# Side-chain replacements in a minibinder for a blue light sensor protein

The starting design is an 80-residue helical minibinder that lays its second helix across a blue light sensor protein from Comamonadaceae, with its third helix touching one edge of the site.

Target sequence: MSTPLSFFLYSSRLAPDCDPTEVGNIVKVAREFNASHGITGILVFDGERFTQYIEGPASEVDALVAKLPKDSRHTDFLQLNAGDDLEERRYATWSMGYSDVSLDELDIDLMATIDSDAALNLFTKAVAEIDRL

Starting binder sequence: PSKIEKIKIKEMREDLREVIYDYLKGLSKPGLSKKERRDLLFHALPRLQVIYHKYKKNVGKEEYKKDVAEVHDELAKKLN

A model of the two together, with the target as the first chain:
């Protein structure tokens, strides 16, 4: 019997004074950090807002969740779902998801207003077929 | 389309050209590793998402797709 993993799903908005090229730098640093800390998941950016799912050891996920709202490069931080009972990872690595059209189906406003498990399901379906980097 | 709309479309297309040019020029360097190729995408894709969002609000997804293809083909010929 293995210790369950923790997970966290949130949305946020790129800060108005943050240049979109900084998103690339964020992703580069996050990819290396998450790989070395056992964090897997996916980050998407739709041109205005981020949506991210992370999973991993509880201590590492908790540490990230504590830091994320304090990062000045985004605003409007909103938890969409969280848990500590994940039996197996949904993602093999941490990556940035991208698509020129499929992100339109990611309705962040809807995810913020419905049941948190339904929000996680909508996110998971929306990103299931997009390219990952 | 109005004169203001034509100016916005021209500006969006110029922004698109800049991003695609930077990406393709970076790819033209010899001996790129997989990590270096990935880093070029990390810098290009967020910029493209911002431009796509502007297109969607102003002229729609199909114009974005058309302009991406035209700009990419034009620049690929210049850089090759």
């Amino acid at each position: 019997m293995s210790t369950p993993l923790s997970f966290f799903l949130y949305s946020s908005r790129l800060a108005p004074d943050c240049d979109p090229t900084e998103v690339g730098n964020i992703v580069k640093v996050a990819r290396e950090f998450n790989a070395s800390h056992g964090i897997t998941g996916i980050l998407v950016f739709d041109g205005e807002r981020f949506t991210q799912y992370i999973e991993g050891p509880a201590s590492e996920v908790d540490a990230l969740v504590a830091k994320l709202p304090k990062d000045s490069r985004h605003t409007d931080f909103l938890q969409l779902n969280a848990g500590d009972d994940l039996e197996e990872r949904r993602y093999a690595t941490w990556s940035m998801g991208y698509s020129d059209v499929s992100l339109d189906e990611l309705d962040i406003d809807l995810m913020a207003t419905i049941d948190s498990d339904a929000a996680l399901n909508l996110f998971t379906k929306a990103v299931a077929e997009i390219d990952r980097l | 389309p109005s004169k203001i709309e034509k100016i916005k479309i021209k500006e969006m297309r110029e922004d698109l050209r800049e991003v695609i040019y930077d990406y393709l020029k970076g790819l033209s360097k010899p001996g790129l590793s997989k990590k270096e190729r990935r880093d070029l995408l990390f810098h290009a894709l967020p910029r493209l998402q911002v431009i796509y969002h502007k297109y969607k609000k102003n002229v729609g997804k199909e114009e974005y797709k058309k302009d991406v293809a035209e700009v990419h083909d034009e620049l690929a010929k210049k850089l090759n």

At the center, binder Leu41, Phe42, Leu45, Pro46 and Val50 cover a largely nonpolar surface that includes target Val23, Val27, Phe45, Met96, Tyr98 and Leu133. On one side, binder Arg38 and Asp39 meet a target helix bearing the basic Lys28 and Arg31. On the other, binder Tyr52, His53, Lys56 and Lys61 face target loops bearing the acidic Glu48 and Asp104.

Every structure and binding outcome here is computed, and none is measured. Each variant is built from, and compared with, the best design so far, called the reference.

## 1. Tyr52Arg

The Tyr52Arg variant shows much better predicted binding. Tyrosine rests against target Asp104 and hydrogen-bonds to it, whereas arginine forms a salt bridge with that residue and lies against target Val101, which binder Lys61 now touches too. A long, positive side chain probably suits this acidic loop. The variant becomes the reference.

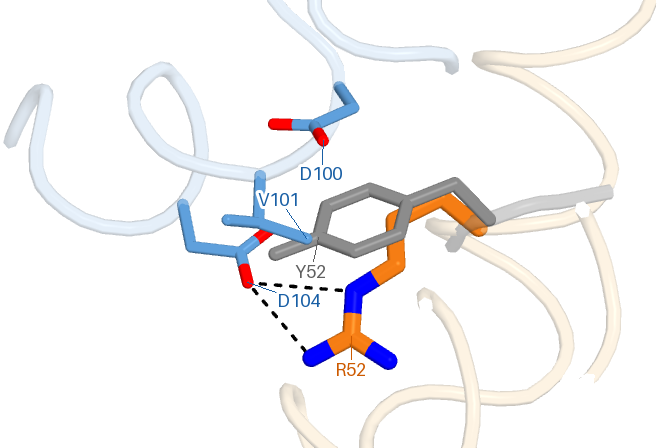
Tyr52Arg, with the old side chain in gray, the new one in orange, and target Asp100, Val101 and Asp104 in blue. Only one of the repeated predictions is pictured each time, with dashes for its possible hydrogen bonds; the discussion ignores those that don't recur across predictions.

## 2. Pro46Asp

As a result of Pro46Asp, predicted affinity decreases sharply. Proline nestles against target Val23 and Phe45, but with aspartate the binder cannot be placed reliably. The cost of burying a charge on this nonpolar patch is a likely cause.

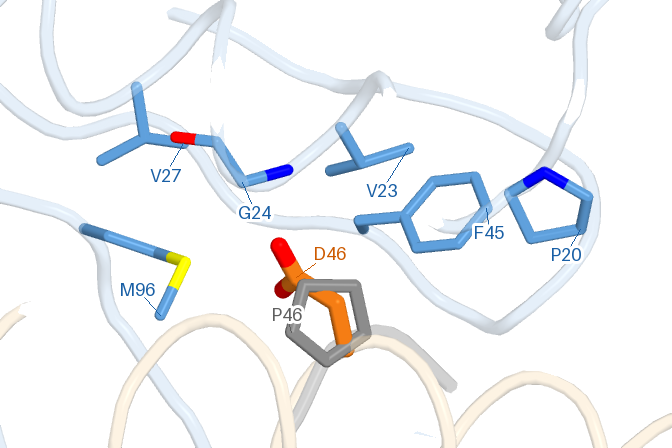
Pro46Asp, overlaid on the reference pose, near target Val23, Phe45 and Met96.

## 3. Lys35Phe

For binding to the target, Lys35Phe is predicted to be detrimental. The binder's lysine sits near the like charge of target Lys28, while phenylalanine finds no lasting partner. Removing a repulsion would ordinarily help, so the contacts do not explain this result.

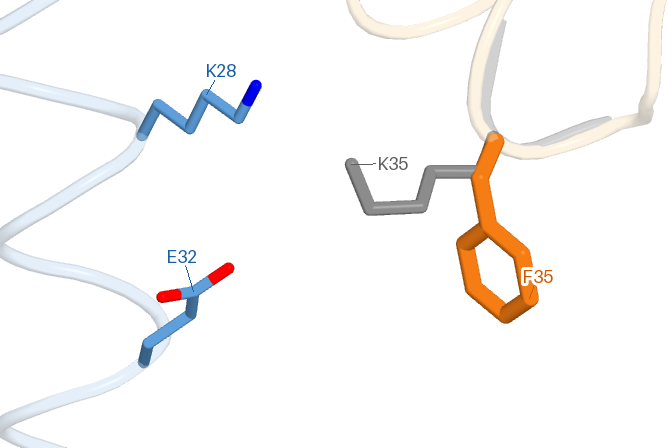
Lys35Phe beside target Lys28 and Glu32.

## 4. Leu41Tyr

The binder is modified through Leu41Tyr, and its computed affinity falls steeply. Tyrosine keeps leucine's contact with target Leu133 and also reaches target Tyr98, but binder Leu45 parts from target Met96. The ring may fit poorly enough to disturb its neighbors, so an added contact need not be a gain.

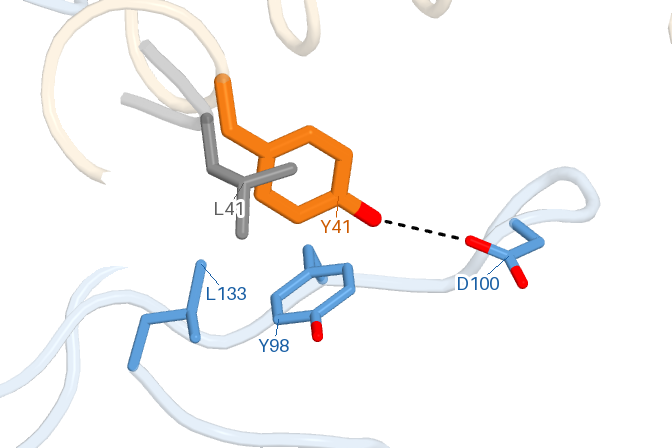
Leu41Tyr with target Tyr98, Asp100 and Leu133.

## 5. Pro46Leu

The Pro46Leu variant shows much poorer predicted binding. Leucine still touches target Val23 but trades target Phe45 for Met96. Binder Arg38, Asp39 and His43 also lose their packing against target Arg31, Lys28 and Gly24, respectively, suggesting that even a nonpolar side chain can be too large here.

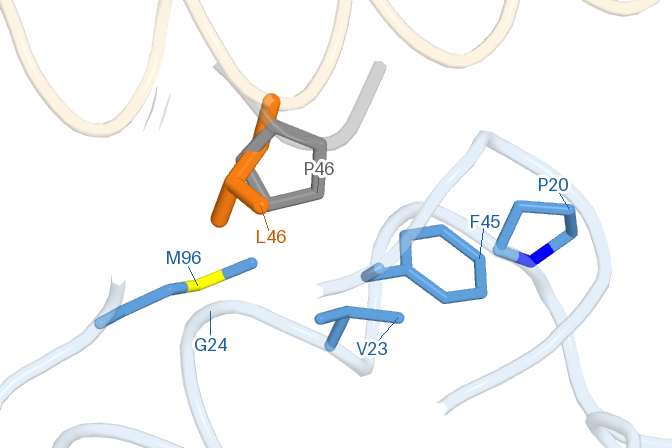
Pro46Leu among target Val23, Gly24, Phe45 and Met96.

## 6. Lys35Trp

As a result of Lys35Trp, modelled affinity decreases greatly. Like phenylalanine, tryptophan removes the charge near target Lys28 without settling on the target. Packing is also lost between binder Asp39 and target Lys28, and between binder Phe42 and target Met96. An aromatic ring seems to have nothing to grip at this edge.

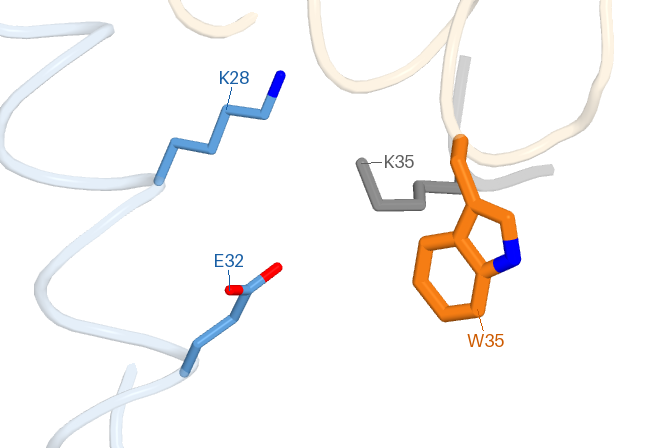
Lys35Trp near target Lys28 and Glu32.

## 7. His43Thr

For predicted binding, His43Thr is strongly detrimental. Histidine lies against target Gly24 and Asn25, while threonine touches target Thr21 instead, and binder Phe42 and Leu45 both lose target Met96. The short, neutral side chain apparently gives too little in exchange for the ring's packing.

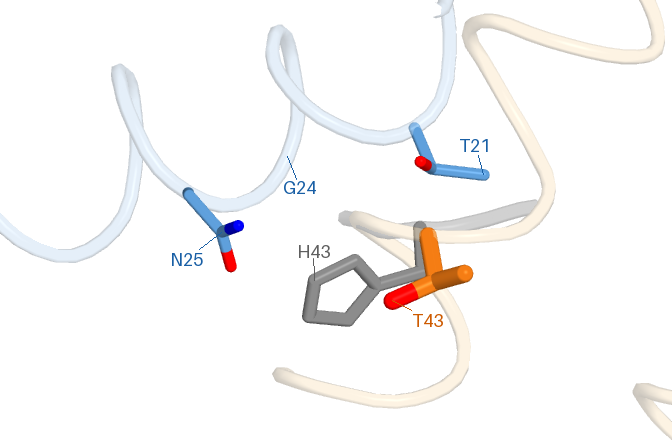
His43Thr facing target Thr21, Gly24 and Asn25.

## 8. Phe42Met

With Phe42Met, the binder's expected affinity falls. Phenylalanine spans target Val27, Lys28, Arg31, Met96 and Leu133. Methionine keeps the nonpolar partners but loses the lysine and arginine, probably because a slim, flexible chain cannot cover their hydrocarbon stems as a broad ring does.

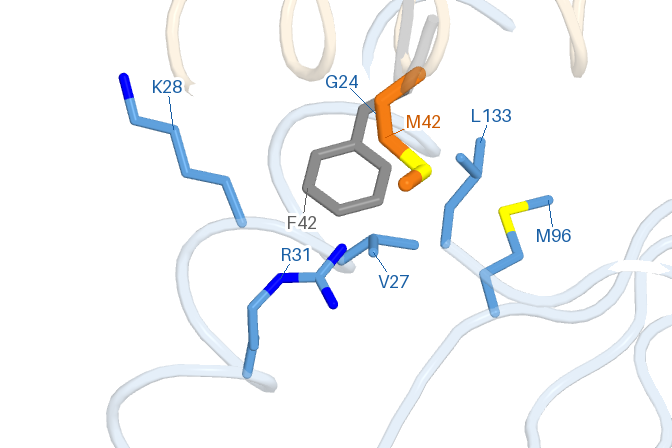
Phe42Met amid target Val27, Lys28, Arg31, Met96 and Leu133.

## 9. His43Ser

The His43Ser variant shows far poorer computed binding. Serine gives up target Gly24 and Asn25 and makes no consistent contact of its own. Binder Arg38 also slips off target Arg31, and binder Leu45 off target Met96. As with threonine, the lost packing seems to go uncompensated.

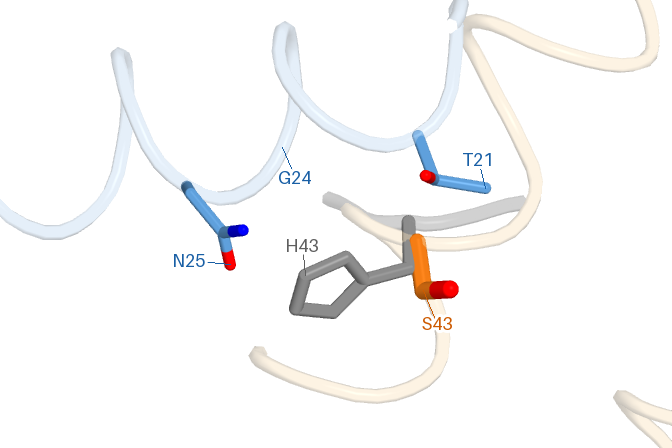
His43Ser alongside target Thr21, Gly24 and Asn25.

## 10. Asp39Lys

As a result of Asp39Lys, predicted affinity decreases. Aspartate leans on target Lys28 and forms a salt bridge with it, while lysine stays free of the target, plausibly repelled by that positive charge. Binder Pro46 gains target Pro20, but binder Arg38, Leu41 and His43 lose packing against target Arg31, Leu133 and Gly24, respectively.

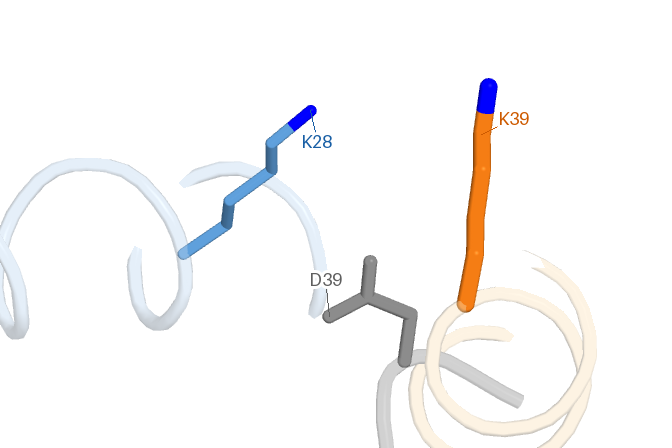
Asp39Lys opposite target Lys28.

## 11. Val50Phe

For binding to the target, Val50Phe is predicted to be roughly neutral. Valine touches target Pro20, Phe45 and Gly47, of which phenylalanine retains only Pro20. Its larger nonpolar surface may make up the difference. With no clear advantage, the reference keeps valine.

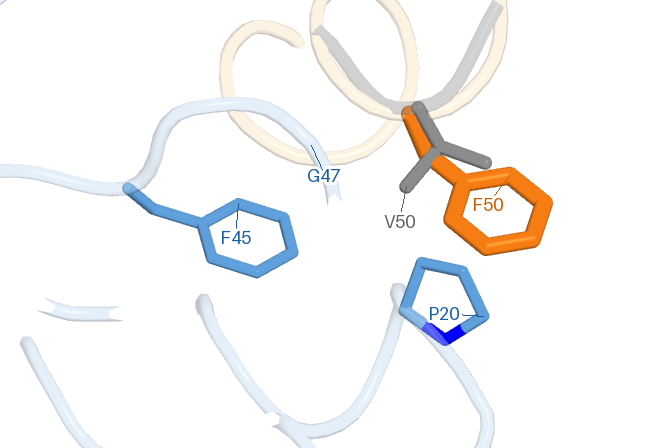
Val50Phe by target Pro20, Phe45 and Gly47.

## 12. Leu41Val

The binder is modified through Leu41Val, and its modelled affinity falls. Both side chains touch target Leu133, so the contacts alone offer no explanation. Since the larger tyrosine also fares poorly, leucine's particular length and shape may matter.

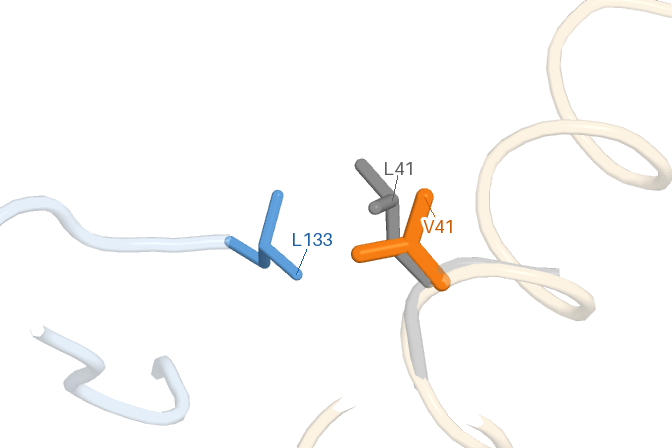
Leu41Val next to target Leu133.

## 13. Val50Ser

The Val50Ser variant shows much poorer predicted binding. Serine keeps target Pro20 and hydrogen-bonds to the backbone of target Gly47, but loses valine's packing against target Phe45 and Gly47. Phenylalanine gives up that same packing at no clear cost, which points to nonpolar surface as the need here.

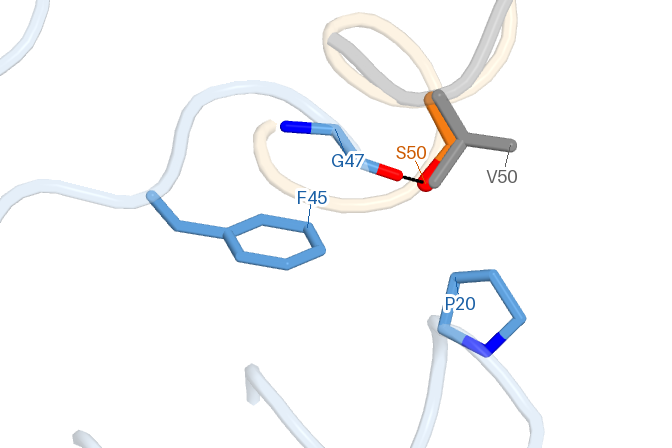
Val50Ser with target Pro20, Phe45 and Gly47.

## 14. His43Asp

As a result of His43Asp, computed affinity increases. Aspartate leaves target Gly24 and Asn25 and forms a salt bridge with target Lys28. Binder Asp39 loses its own bridge to that lysine but still rests against it. Unlike serine and threonine, aspartate offers a charge that complements the basic helix, which likely outweighs the lost packing. This variant, carrying Tyr52Arg + His43Asp, becomes the reference.

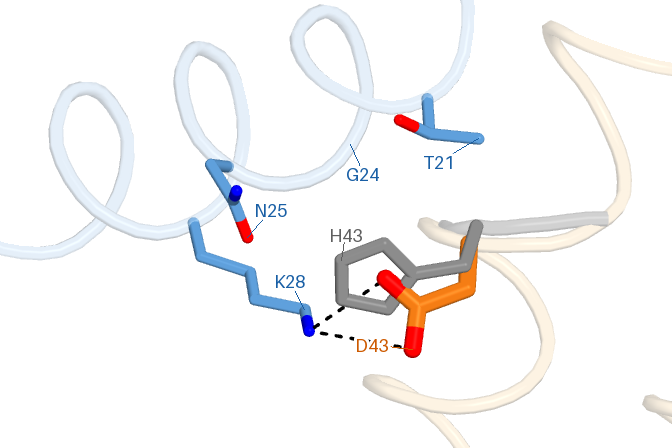
His43Asp facing target Thr21, Gly24, Asn25 and Lys28.

## 15. Pro46Met

For modelled binding, Pro46Met is highly detrimental. Like leucine, methionine keeps target Val23 and exchanges target Phe45 for Met96. Binder Asp39 regains its bridge to target Lys28, but binder Phe42 shifts from that lysine to target Gly24, and binder Arg38 and Leu41 lose packing against target Arg31 and Leu133. The longer side chain appears to unseat the helix.

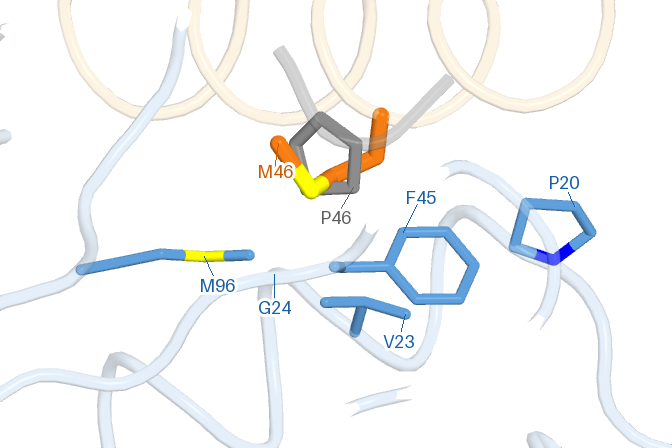
Pro46Met among target Val23, Gly24, Phe45 and Met96.

## 16. Asp39Gln

With Asp39Gln, the binder's predicted affinity falls sharply. Aspartate rests on target Lys28, whereas glutamine only grazes target Asn25 and Lys28. Binder Asp43 and Phe42 both lose their hold on that lysine, and binder Arg38 comes off target Arg31, although binder Gln49 gains target Tyr98. Even without its own salt bridge, binder Asp39 may help position the lysine for its neighbors.

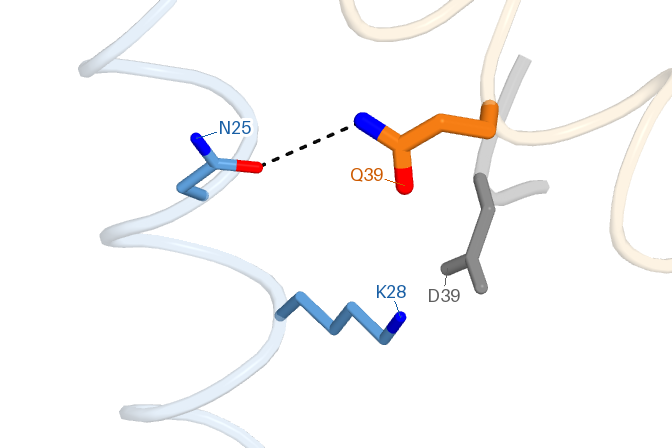
Asp39Gln near target Asn25 and Lys28.

## 17. Pro46Trp

The Pro46Trp variant shows far poorer expected binding. Tryptophan touches target Val23 and Gly24 but misses proline's partner, target Phe45. Binder Phe42, Leu45 and Arg47 lose target Arg31, Met96 and Thr21, respectively. Again, the space seems to suit only a compact residue.

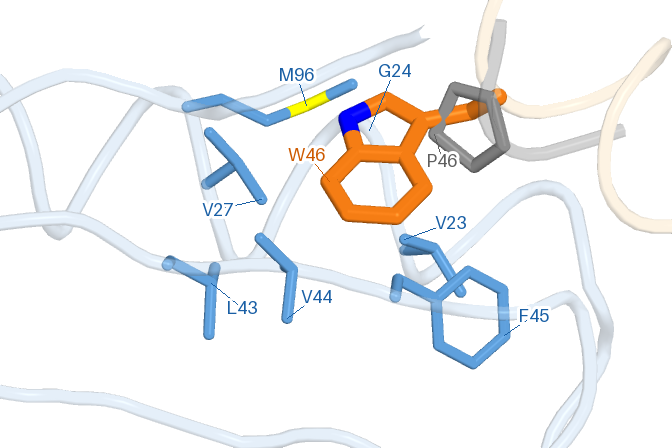
Pro46Trp amid target Val23, Gly24, Val27, Phe45 and Met96.

## 18. Gln49Met

As a result of Gln49Met, predicted affinity decreases. Glutamine lies along target Phe45, Asp46 and Gly47. Methionine keeps only Asp46 of these and reaches target Leu103, while binder Arg52 loses target Val101. The polar amide may be a better match where the target's strand turns into a loop.

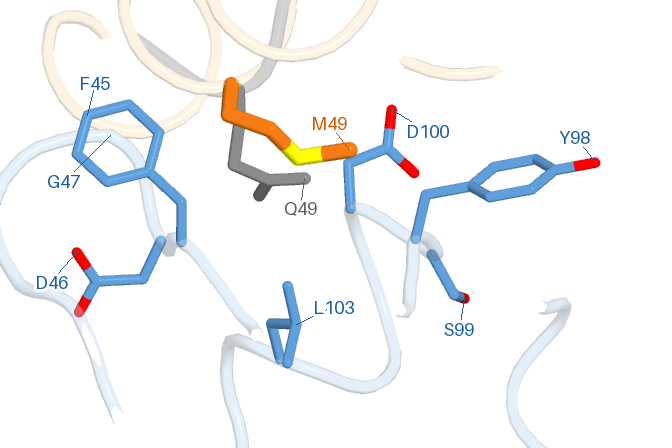
Gln49Met beside target Phe45, Asp46, Gly47 and Leu103.

## The resulting design

The best design overall is Tyr52Arg + His43Asp. It is predicted to bind far better than the start, and its interface is modelled with confidence.

Final binder sequence: PSKIEKIKIKEMREDLREVIYDYLKGLSKPGLSKKERRDLLFDALPRLQVIRHKYKKNVGKEEYKKDVAEVHDELAKKLN

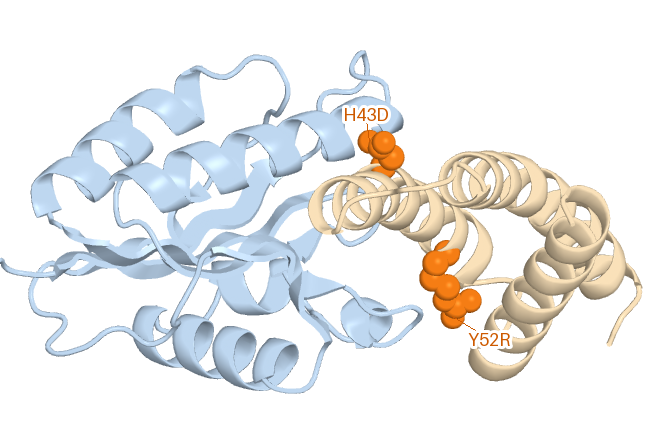
The whole final complex, with the target in pale blue, the binder in pale orange, and binder Asp43 and Arg52 as orange spheres.

## What this target wants from a binder

The predictions favor a closely fitted nonpolar center flanked by complementary charges. In the binder's center, they prefer leucine at 41, a broad aromatic ring at 42, compact proline at 46 and a nonpolar side chain at 50, where valine and phenylalanine do about equally well. Next to these, glutamine is preferred to methionine at 49.

On the flanks, they favor aspartates at binder positions 39 and 43, around target Lys28, and arginine at binder position 52, against target Val101 and Asp104.

The binder replacements they disfavor are bulk or negative charge at 46, tyrosine or valine at 41, serine at 50, small neutral side chains at 43, loss of the acid at 39, and aromatic rings at 35.